Designing a nanobody against a Komagataeibacter UPF0102 protein

The target is UPF0102 protein GLUCOINTEAF2_0202038, or possibly one domain of it: MTQQDARPAQTGRQRRGRRAFSDGMAAERLAIADLQARGWRVLLHRARTRWGEVDIVALRAGCLMFAEIKARPSLLAAGEAIRPSQVARIMNAAQFLCAANPDWAYDSIRFDVGAVLPGNVVEWIPDAFRQY

The starting nanobody is: QVQLQESGGGLVQPGGSLRLSCAASGSNISKYYFGWYRQDPGKGRELVALIFAGGAIYYAGSVKGRFTISRDNAKNTVYLEMSSLKPEDTAVYYCNAIRISGGSGVRSFWGQGTQVTVSS

The two are predicted to dock like this:
């Protein structure tokens, strides 16, 4: 049961799949540009693993960041879009990606949410979730 | 800080078995992810097996079905049981502990390695 089942994404599939895909790519591109402007080196974009996908993996000054990008009307809405089951998948994917890339040089790891808001504004929720 | 000490390597004939141990000290390992890696001279380290903090396990295709990773939190130790060993399993084997959580600090620790040689 803890298997996931909080409000599974079932709720949402109202499908705008093609449109959501297109919006997601545009949002991710803006987030990447914003990270690069802030000195982050983007290591991976849409990193797929058998446990899930991570939107962006980036490194700056020894901090390895795993970011999920949400295009939403507000920062609050972007933060609320992350569900517990997605957190679990992102954490497992991150574990594998770190193990598969032992040459990545970092002292700390952080999980961030990047919000792409109206007007192509990118804002960040740093350290948005953690593993207990 | 976590310190790791590998042991259990050695010379074994093809088809044989070995059990590698990775003893941890300096911290409780229950929140750490552990990987076993192997390395040929002049090459990068290959991930062989990984045990996640939540208990999920990964094996590289080349060892799946022959190797078993496990952990014993009470003994602060991680194991790699290797069976049906082949000459191509010959390598230095390293244990790596990693902790993935938000915040600062060192998150990855390596042991010094143990040699496994499979030869007739």
């Amino acid at each position: 049961m803890t298997q996931q089942d909080a409000r599974p994404a079932q709720t949402g599939r109202q499908r705008r799949g093609r449109r959501a895909f297109s919006d997601g790519m545009a949002a991710e591109r803006l987030a990447i540009a914003d990270l690069q402007a802030r000195g982050w080196r983007v290591l991976l974009h849409r990193a797929r693993t058998r446990w899930g996908e991570v939107d962006i993996v980036a490194l700056r000054a020894g901090c390895l960041m795993f970011a999920e990008i949400k295009a939403r009307p507000s920062l609050l809405a972007a933060g609320e879009a992350i569900r517990p089951s997605q957190v679990a998948r992102i954490m497992n994917a991150a574990q594998f990606l770190c193990a598969a890339n032992p040459d990545w040089a970092y002292d700390s790891i952080r999980f961030d949410v990047g919000a792409v808001l109206p007007g192509n504004v990118v804002e960040w929720i740093p350290d948005a979730f953690r593993q207990y | 800080q976590v310190q790791l000490q590998e042991s259990g390597g050695g010379l074994v004939q093809p088809g044989g078995s070995l059990r590698l141990s990775c003893a941890a000290s300096g911290s409780n390992i229950s929140k750490y992810y552990f990987g076993w890696y192997r390395q040929d001279p002049g090459k990068g380290r290959e991930l062989v097996a990984l045990i996640f903090a939540g208990g999920a396990i990964y094996y590289a295709g080349s060892v799946k079905g022959r190797f078993t990773i496990s952990r014993d939190n009470a003994k602060n130790t991680v194991y790699l049981e290797m069976s049906s060993l082949k000459p191509e399993d010959t390598a230095v084997y390293y244990c790596n502990a990693i902790r993935i959580s938000g915040g600062s600090g060192v998150r990855s620790f390596w042991g010094q390695g143990t040699q496994v040689t499979v030869s007739s």

The site includes a target helix bearing Asn92, Gln95, Phe96, Cys98 and Ala99, a strand bearing Ser108 and Ile109, and nearby loops. All structures and outcomes here are computed, and none has been checked by experiment. Numbering is sequential along each chain, not by an antibody scheme. Each variant changes the best design so far and is compared with it.

1. What does Gly105→Arg do in the nanobody's CDR3 loop? Prediction: it is expected to enhance affinity, and it is kept. Glycine grazes target Asp107 and Ser108, arginine only Asp107. Charge attraction may help, although no salt bridge appears.

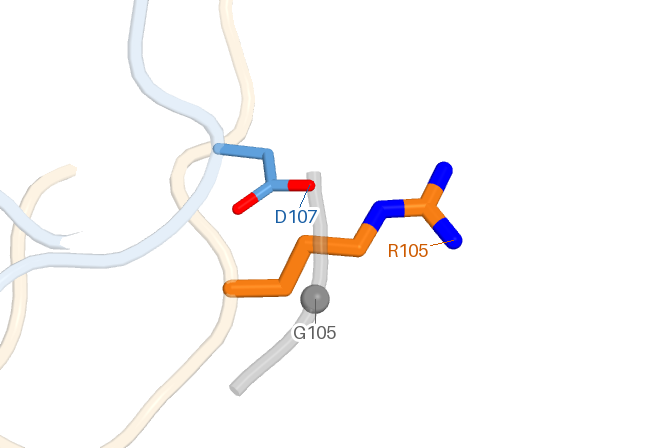
Gly105→Arg beside target Asp107, with the old side chain gray, the new one orange and target residues blue. Dashes in these pictures mark polar contacts in a single prediction; the description keeps to bonds found in a majority of the models.

2. What about Tyr33→His, Tyr58→Ser and Val106→Ser? Prediction: binding is weaker. The original side chains rest against target Gln95, Phe96 and the Ile109 strand, respectively. The variant cannot be placed reliably, so lost packing is only a plausible cause.

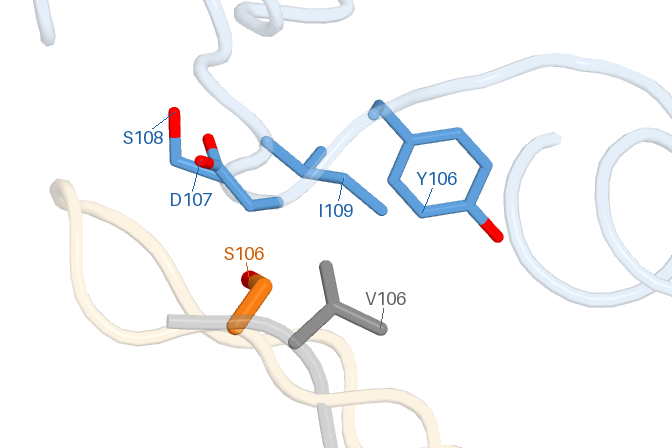
Val106→Ser with target Tyr106, Asp107, Ser108 and Ile109.

3. How do Leu50→Gly, Tyr58→Arg, Arg99→Tyr and Gly102→Arg fare? Prediction: they are strongly disfavored by the calculation. The binding geometry is again uncertain. Removing binder Leu50 and Tyr58 may strip the nonpolar cover from target Phe96 and Ala99.

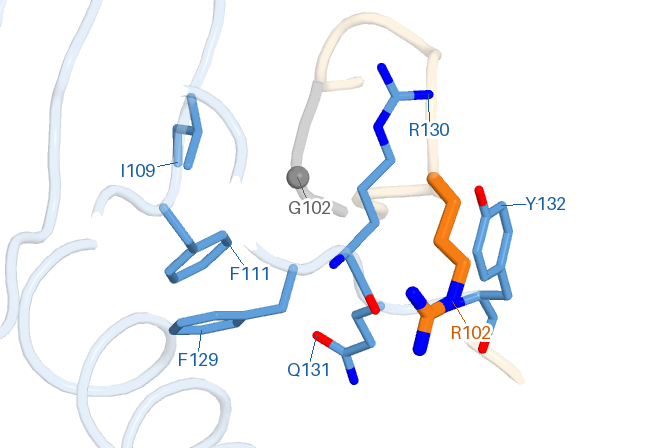
Gly102→Arg, overlaid on the earlier pose, near target Ile109, Phe111 and Arg130.

4. What follows from Tyr33→Phe, Phe52→Leu and Gly54→Asp? Prediction: a large gain, and all three carry forward. Binder Phe33 still meets target Gln95 but gives up tyrosine's hydrogen bond to Gln131, while binder Leu52 retains the contacts with target Trp51, Asn92 and Gln95. Binder Asp54 adds a hydrogen bond to target Asn92, the binder's Ala53 backbone bonds to target Gln95, and binder Ala56 reaches target Trp51. CDR2 seems better seated, though no single change can take the credit.

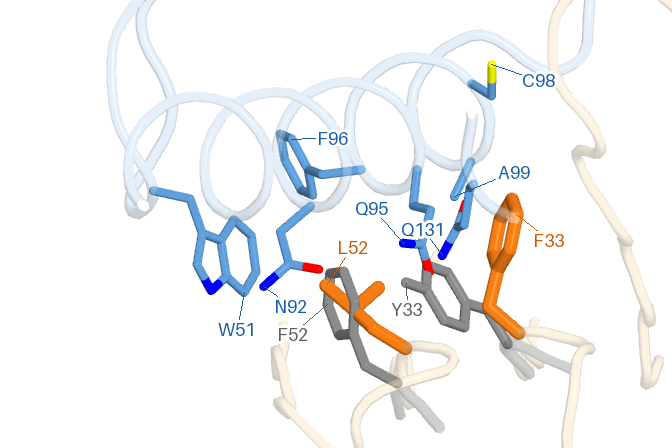
Phe52→Leu and Tyr33→Phe with target Trp51, Asn92, Gln95 and Gln131.

5. What happens with Phe33→Val, Tyr58→Glu, Ile100→Glu and Ser101→Gly? Prediction: they are expected to reduce affinity. Binder Glu58 gains a salt bridge to target Arg50, but binder Glu100 only brushes target Ile109, where isoleucine fits against Gln95, Ile109 and Phe111. Putting a charge in that largely nonpolar patch may cost more than the bridge returns.

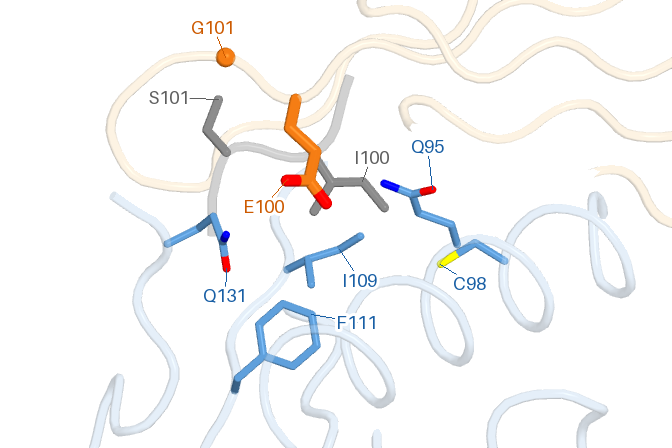
Ile100→Glu and Ser101→Gly near target Gln95, Ile109, Phe111 and Gln131.

6. How do Gly102→Pro and Ser104→Gly affect binding? Prediction: it is stronger, and both are adopted. Binder position 104 keeps its backbone hydrogen bond to target Ile109. Binder Tyr37 and Trp110 gain packing against target Ala99 and Pro102, respectively, while binder Ile100 leaves target Gln95. The new proline has no lasting contact here, so it may act through loop shape.

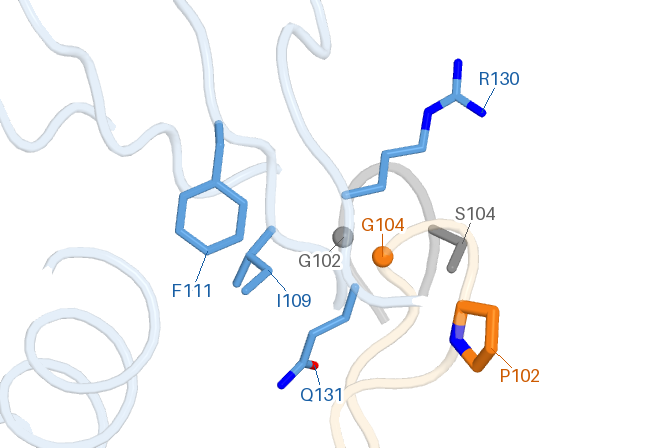
Ser104→Gly and Gly102→Pro near target Ile109, Phe111, Arg130 and Gln131.

7. What do Pro102→Thr and Val106→Met do? Prediction: they greatly destabilize the complex. Methionine keeps the backbone bond to target Asp107 and reaches Cys98, but loses valine's packing against Asp107 and Ile109. Threonine finds no steady partner. A poorer fit along the strand or a looser loop could be responsible.

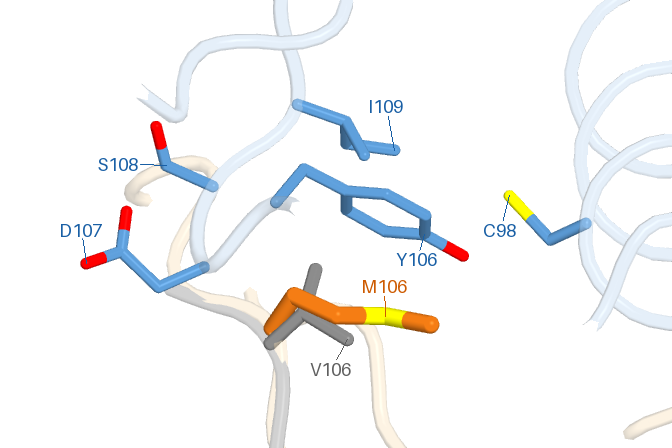
Val106→Met with target Cys98, Tyr106, Asp107, Ser108 and Ile109.

8. What about Asn28→Ile, Ile57→Thr, Ile100→Leu and Arg107→Asp? Prediction: affinity is about the same, so none is kept. Binder positions 28 and 107 stay off the target, and 57 keeps its backbone bond to target Arg50. Leucine adds target Ala94, Gln95 and Cys98 to the Ile109 contact, with no evident net benefit.

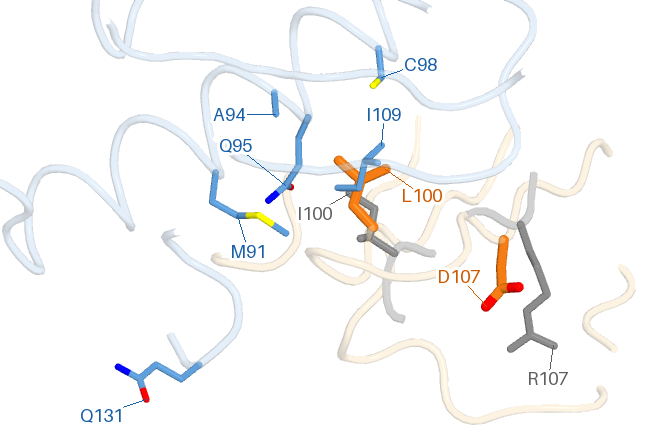
Ile100→Leu and Arg107→Asp with target Ala94, Gln95, Cys98 and Ile109.

9. How do Phe33→Tyr, Asp54→Asn, Tyr58→Lys and Arg105→Ser fare? Prediction: a large loss. The nanobody sits differently, with its residues 33 and 58 leaving target Gln95 and Phe96 for Arg29 and Asn120. Its residue 54 no longer bonds to target Asn92. The lost helix contacts may be needed to hold the pose.

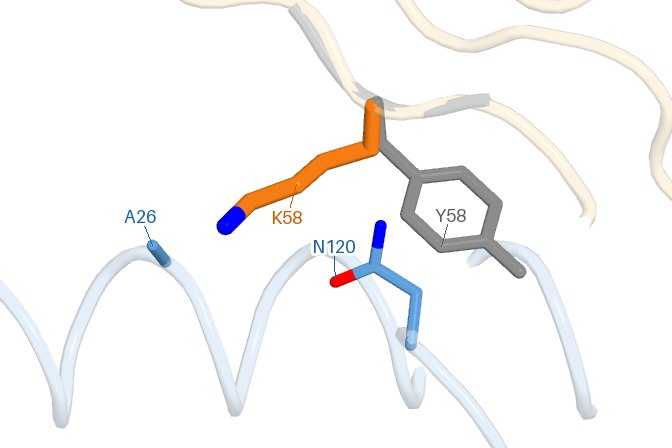
Tyr58→Lys near target Ala26 and Asn120, with the old binder overlaid on the new pose.

10. What does Tyr32→Trp do alone? Prediction: binding is essentially unchanged, and the variant is set aside. Neither ring contacts the target steadily, although neighboring binder Phe33 now reaches target Cys98.

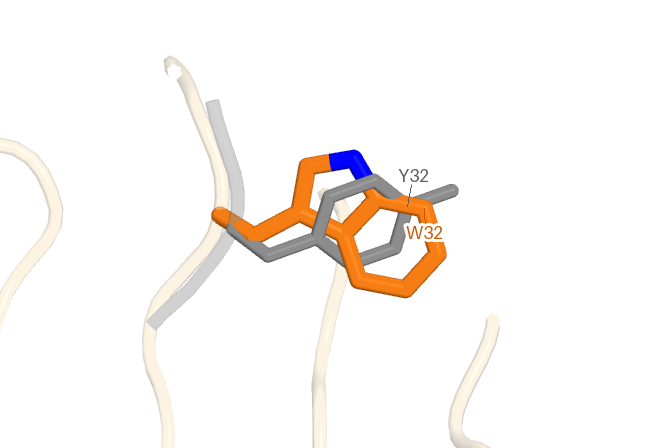
Tyr32→Trp, with no target residue near enough to draw.

11. What comes of Ala56→Ser and Ile100→Leu? Prediction: the pair is neutral and is not adopted. Serine lies against target Trp51 as alanine does. Leucine again spreads onto the target helix, and binder Gly103 gains a backbone bond to target Ile109, but more contacts need not mean stronger predicted binding.

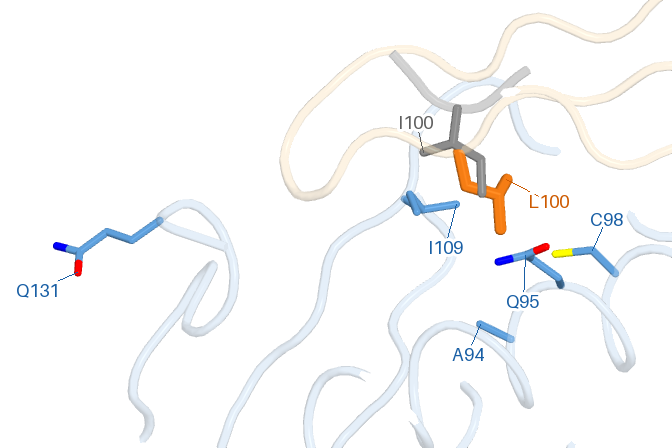
Ile100→Leu with target Ala94, Gln95, Cys98 and Ile109.

12. And Ile57→Thr with Ile100→Leu? Prediction: no appreciable difference, so the best design so far stands. Leucine repeats its wider packing. The bond from binder position 57 to target Arg50 uses the binder's backbone, which probably explains why it survives a new side chain.

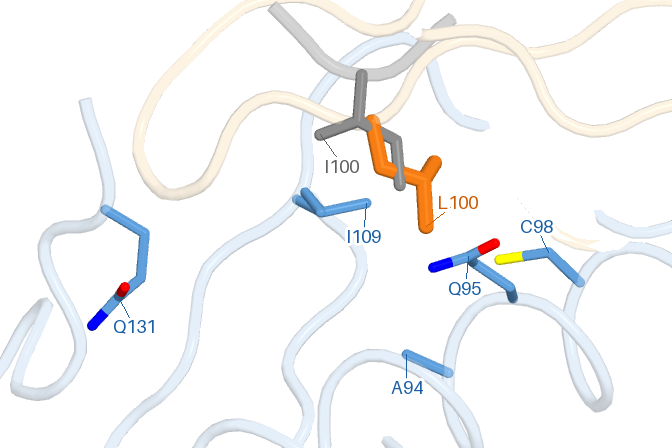
Ile100→Leu near target Gln95, Cys98, Ile109 and Gln131.

13. What happens with Ala56→Ile and Gly104→Asn? Prediction: binding is much weaker. Asparagine adds hydrogen bonds to target Asp127 and the Ile109 backbone, while isoleucine only skims target Trp51, where alanine sits snugly. Bulk at binder position 56 or lost glycine flexibility at 104 may outweigh the new bonds.

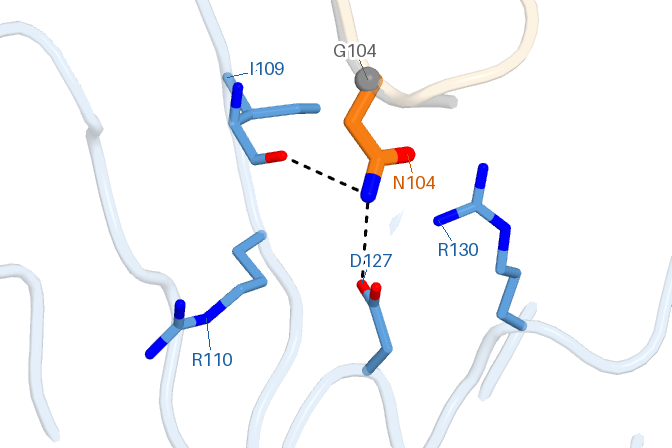
Gly104→Asn with target Ile109, Arg110, Asp127 and Arg130.

14. What do Tyr32→Trp, Ala53→Ser, Ile98→Lys and Ser108→Asn do? Prediction: they are favored by the calculation, and all are kept. Binder Ser53 supplements its backbone bond to target Gln95 with a side-chain hydrogen bond, a plausible contributor. Binder Lys98 lightly touches target Cys98 and Tyr106. Binder Asn108 and Trp32 make no steady contact, and the latter is neutral alone.

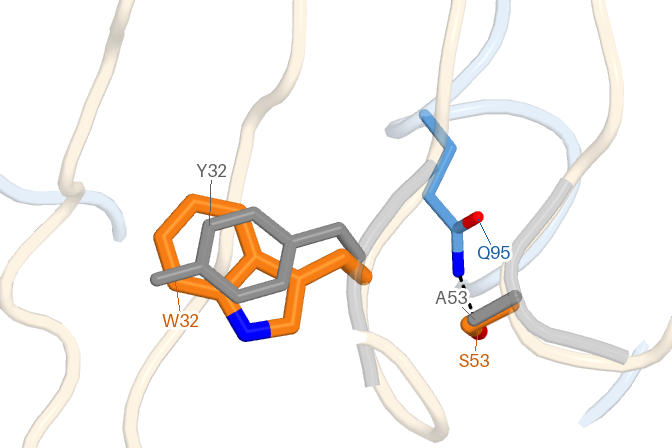
Ala53→Ser and Tyr32→Trp with target Gln95.

15. How about Leu50→Tyr, Ile57→Val, Pro102→Ala and Arg105→Met? Prediction: they are expected to reduce affinity sharply. Tyrosine keeps leucine's contact with target Ala99 but loses Phe96. Binder Pro102 by now has a backbone bond to target Arg130 and leans on Tyr132, and alanine does neither. These losses may matter, as may removing the charge near target Asp107.

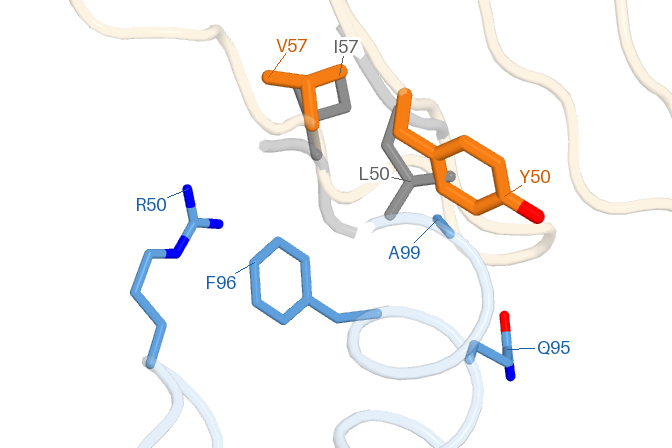
Leu50→Tyr and Ile57→Val with target Arg50, Gln95, Phe96 and Ala99.

16. What follows from Lys31→Phe, Leu52→His, Asp54→Leu and Ala56→Gln? Prediction: the complex is far less stable. Binder positions 52 and 56 lose their close fit to target Trp51, and positions 53 and 54 lose their hydrogen bonds to target Gln95 and Asn92. A histidine bond to target Gln95 and new helix packing by binder Trp32 apparently cannot compensate.

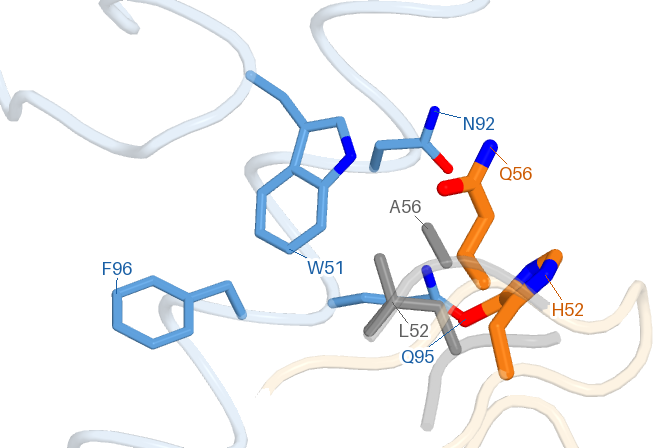
Leu52→His and Ala56→Gln with target Trp51, Asn92, Gln95 and Phe96.

17. What does Pro102→Glu do? Prediction: affinity holds level, and proline stays. Glutamate keeps the contact with target Tyr132 without the backbone bond to Arg130, suggesting that neither this bond nor proline itself is essential.

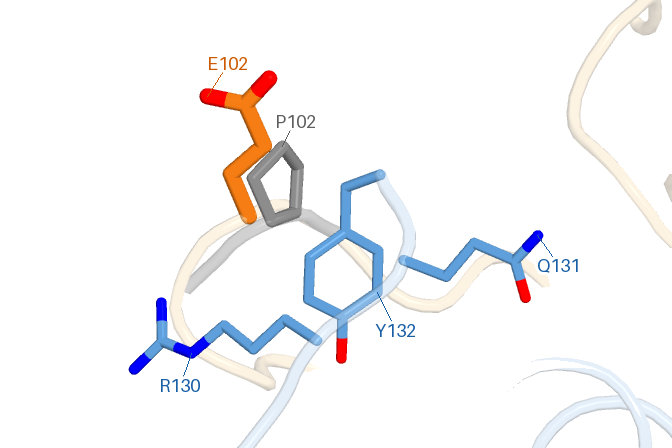
Pro102→Glu with target Arg130, Gln131 and Tyr132.

The best design overall is variant 14, which also carries the changes from variants 1, 4 and 6. Its predicted binding is far stronger than the starting nanobody's, and its interface is modelled with confidence. Its sequence is: QVQLQESGGGLVQPGGSLRLSCAASGSNISKWFFGWYRQDPGKGRELVALILSDGAIYYAGSVKGRFTISRDNAKNTVYLEMSSLKPEDTAVYYCNAKRISPGGRVRNFWGQGTQVTVSS

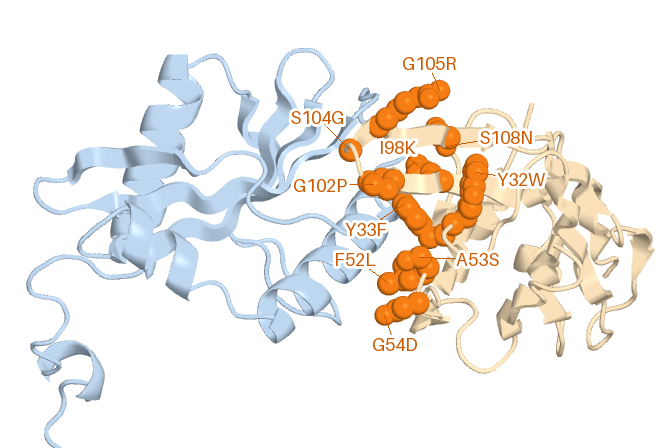
The final complex, with the target pale blue, the binder pale orange and side chains that differ from the start as orange spheres.

What does this target want? Around its helix and Trp51, the predictions favor nonpolar packing edged with hydrogen bonds. Binder Phe33, Leu50, Leu52 and Tyr58 cover target Trp51, Gln95, Phe96, Cys98 and Ala99, supported by the binder's framework residues Tyr37, Leu47 and Trp110. Short polar side chains, binder Ser53 and Asp54, suit the amides of target Gln95 and Asn92, and binder position 56 appears best kept small.

Along the target strand, the predictions favor backbone pairing through binder Gly104 and Val106, isoleucine or leucine at 100, and arginine at 105 near target Asp107. They disfavor variants that put charge at binder position 100, enlarge 56 and 104, or replace Leu50, Asp54, Tyr58 or Val106. These warnings all come from combined changes, so each position's share remains an inference.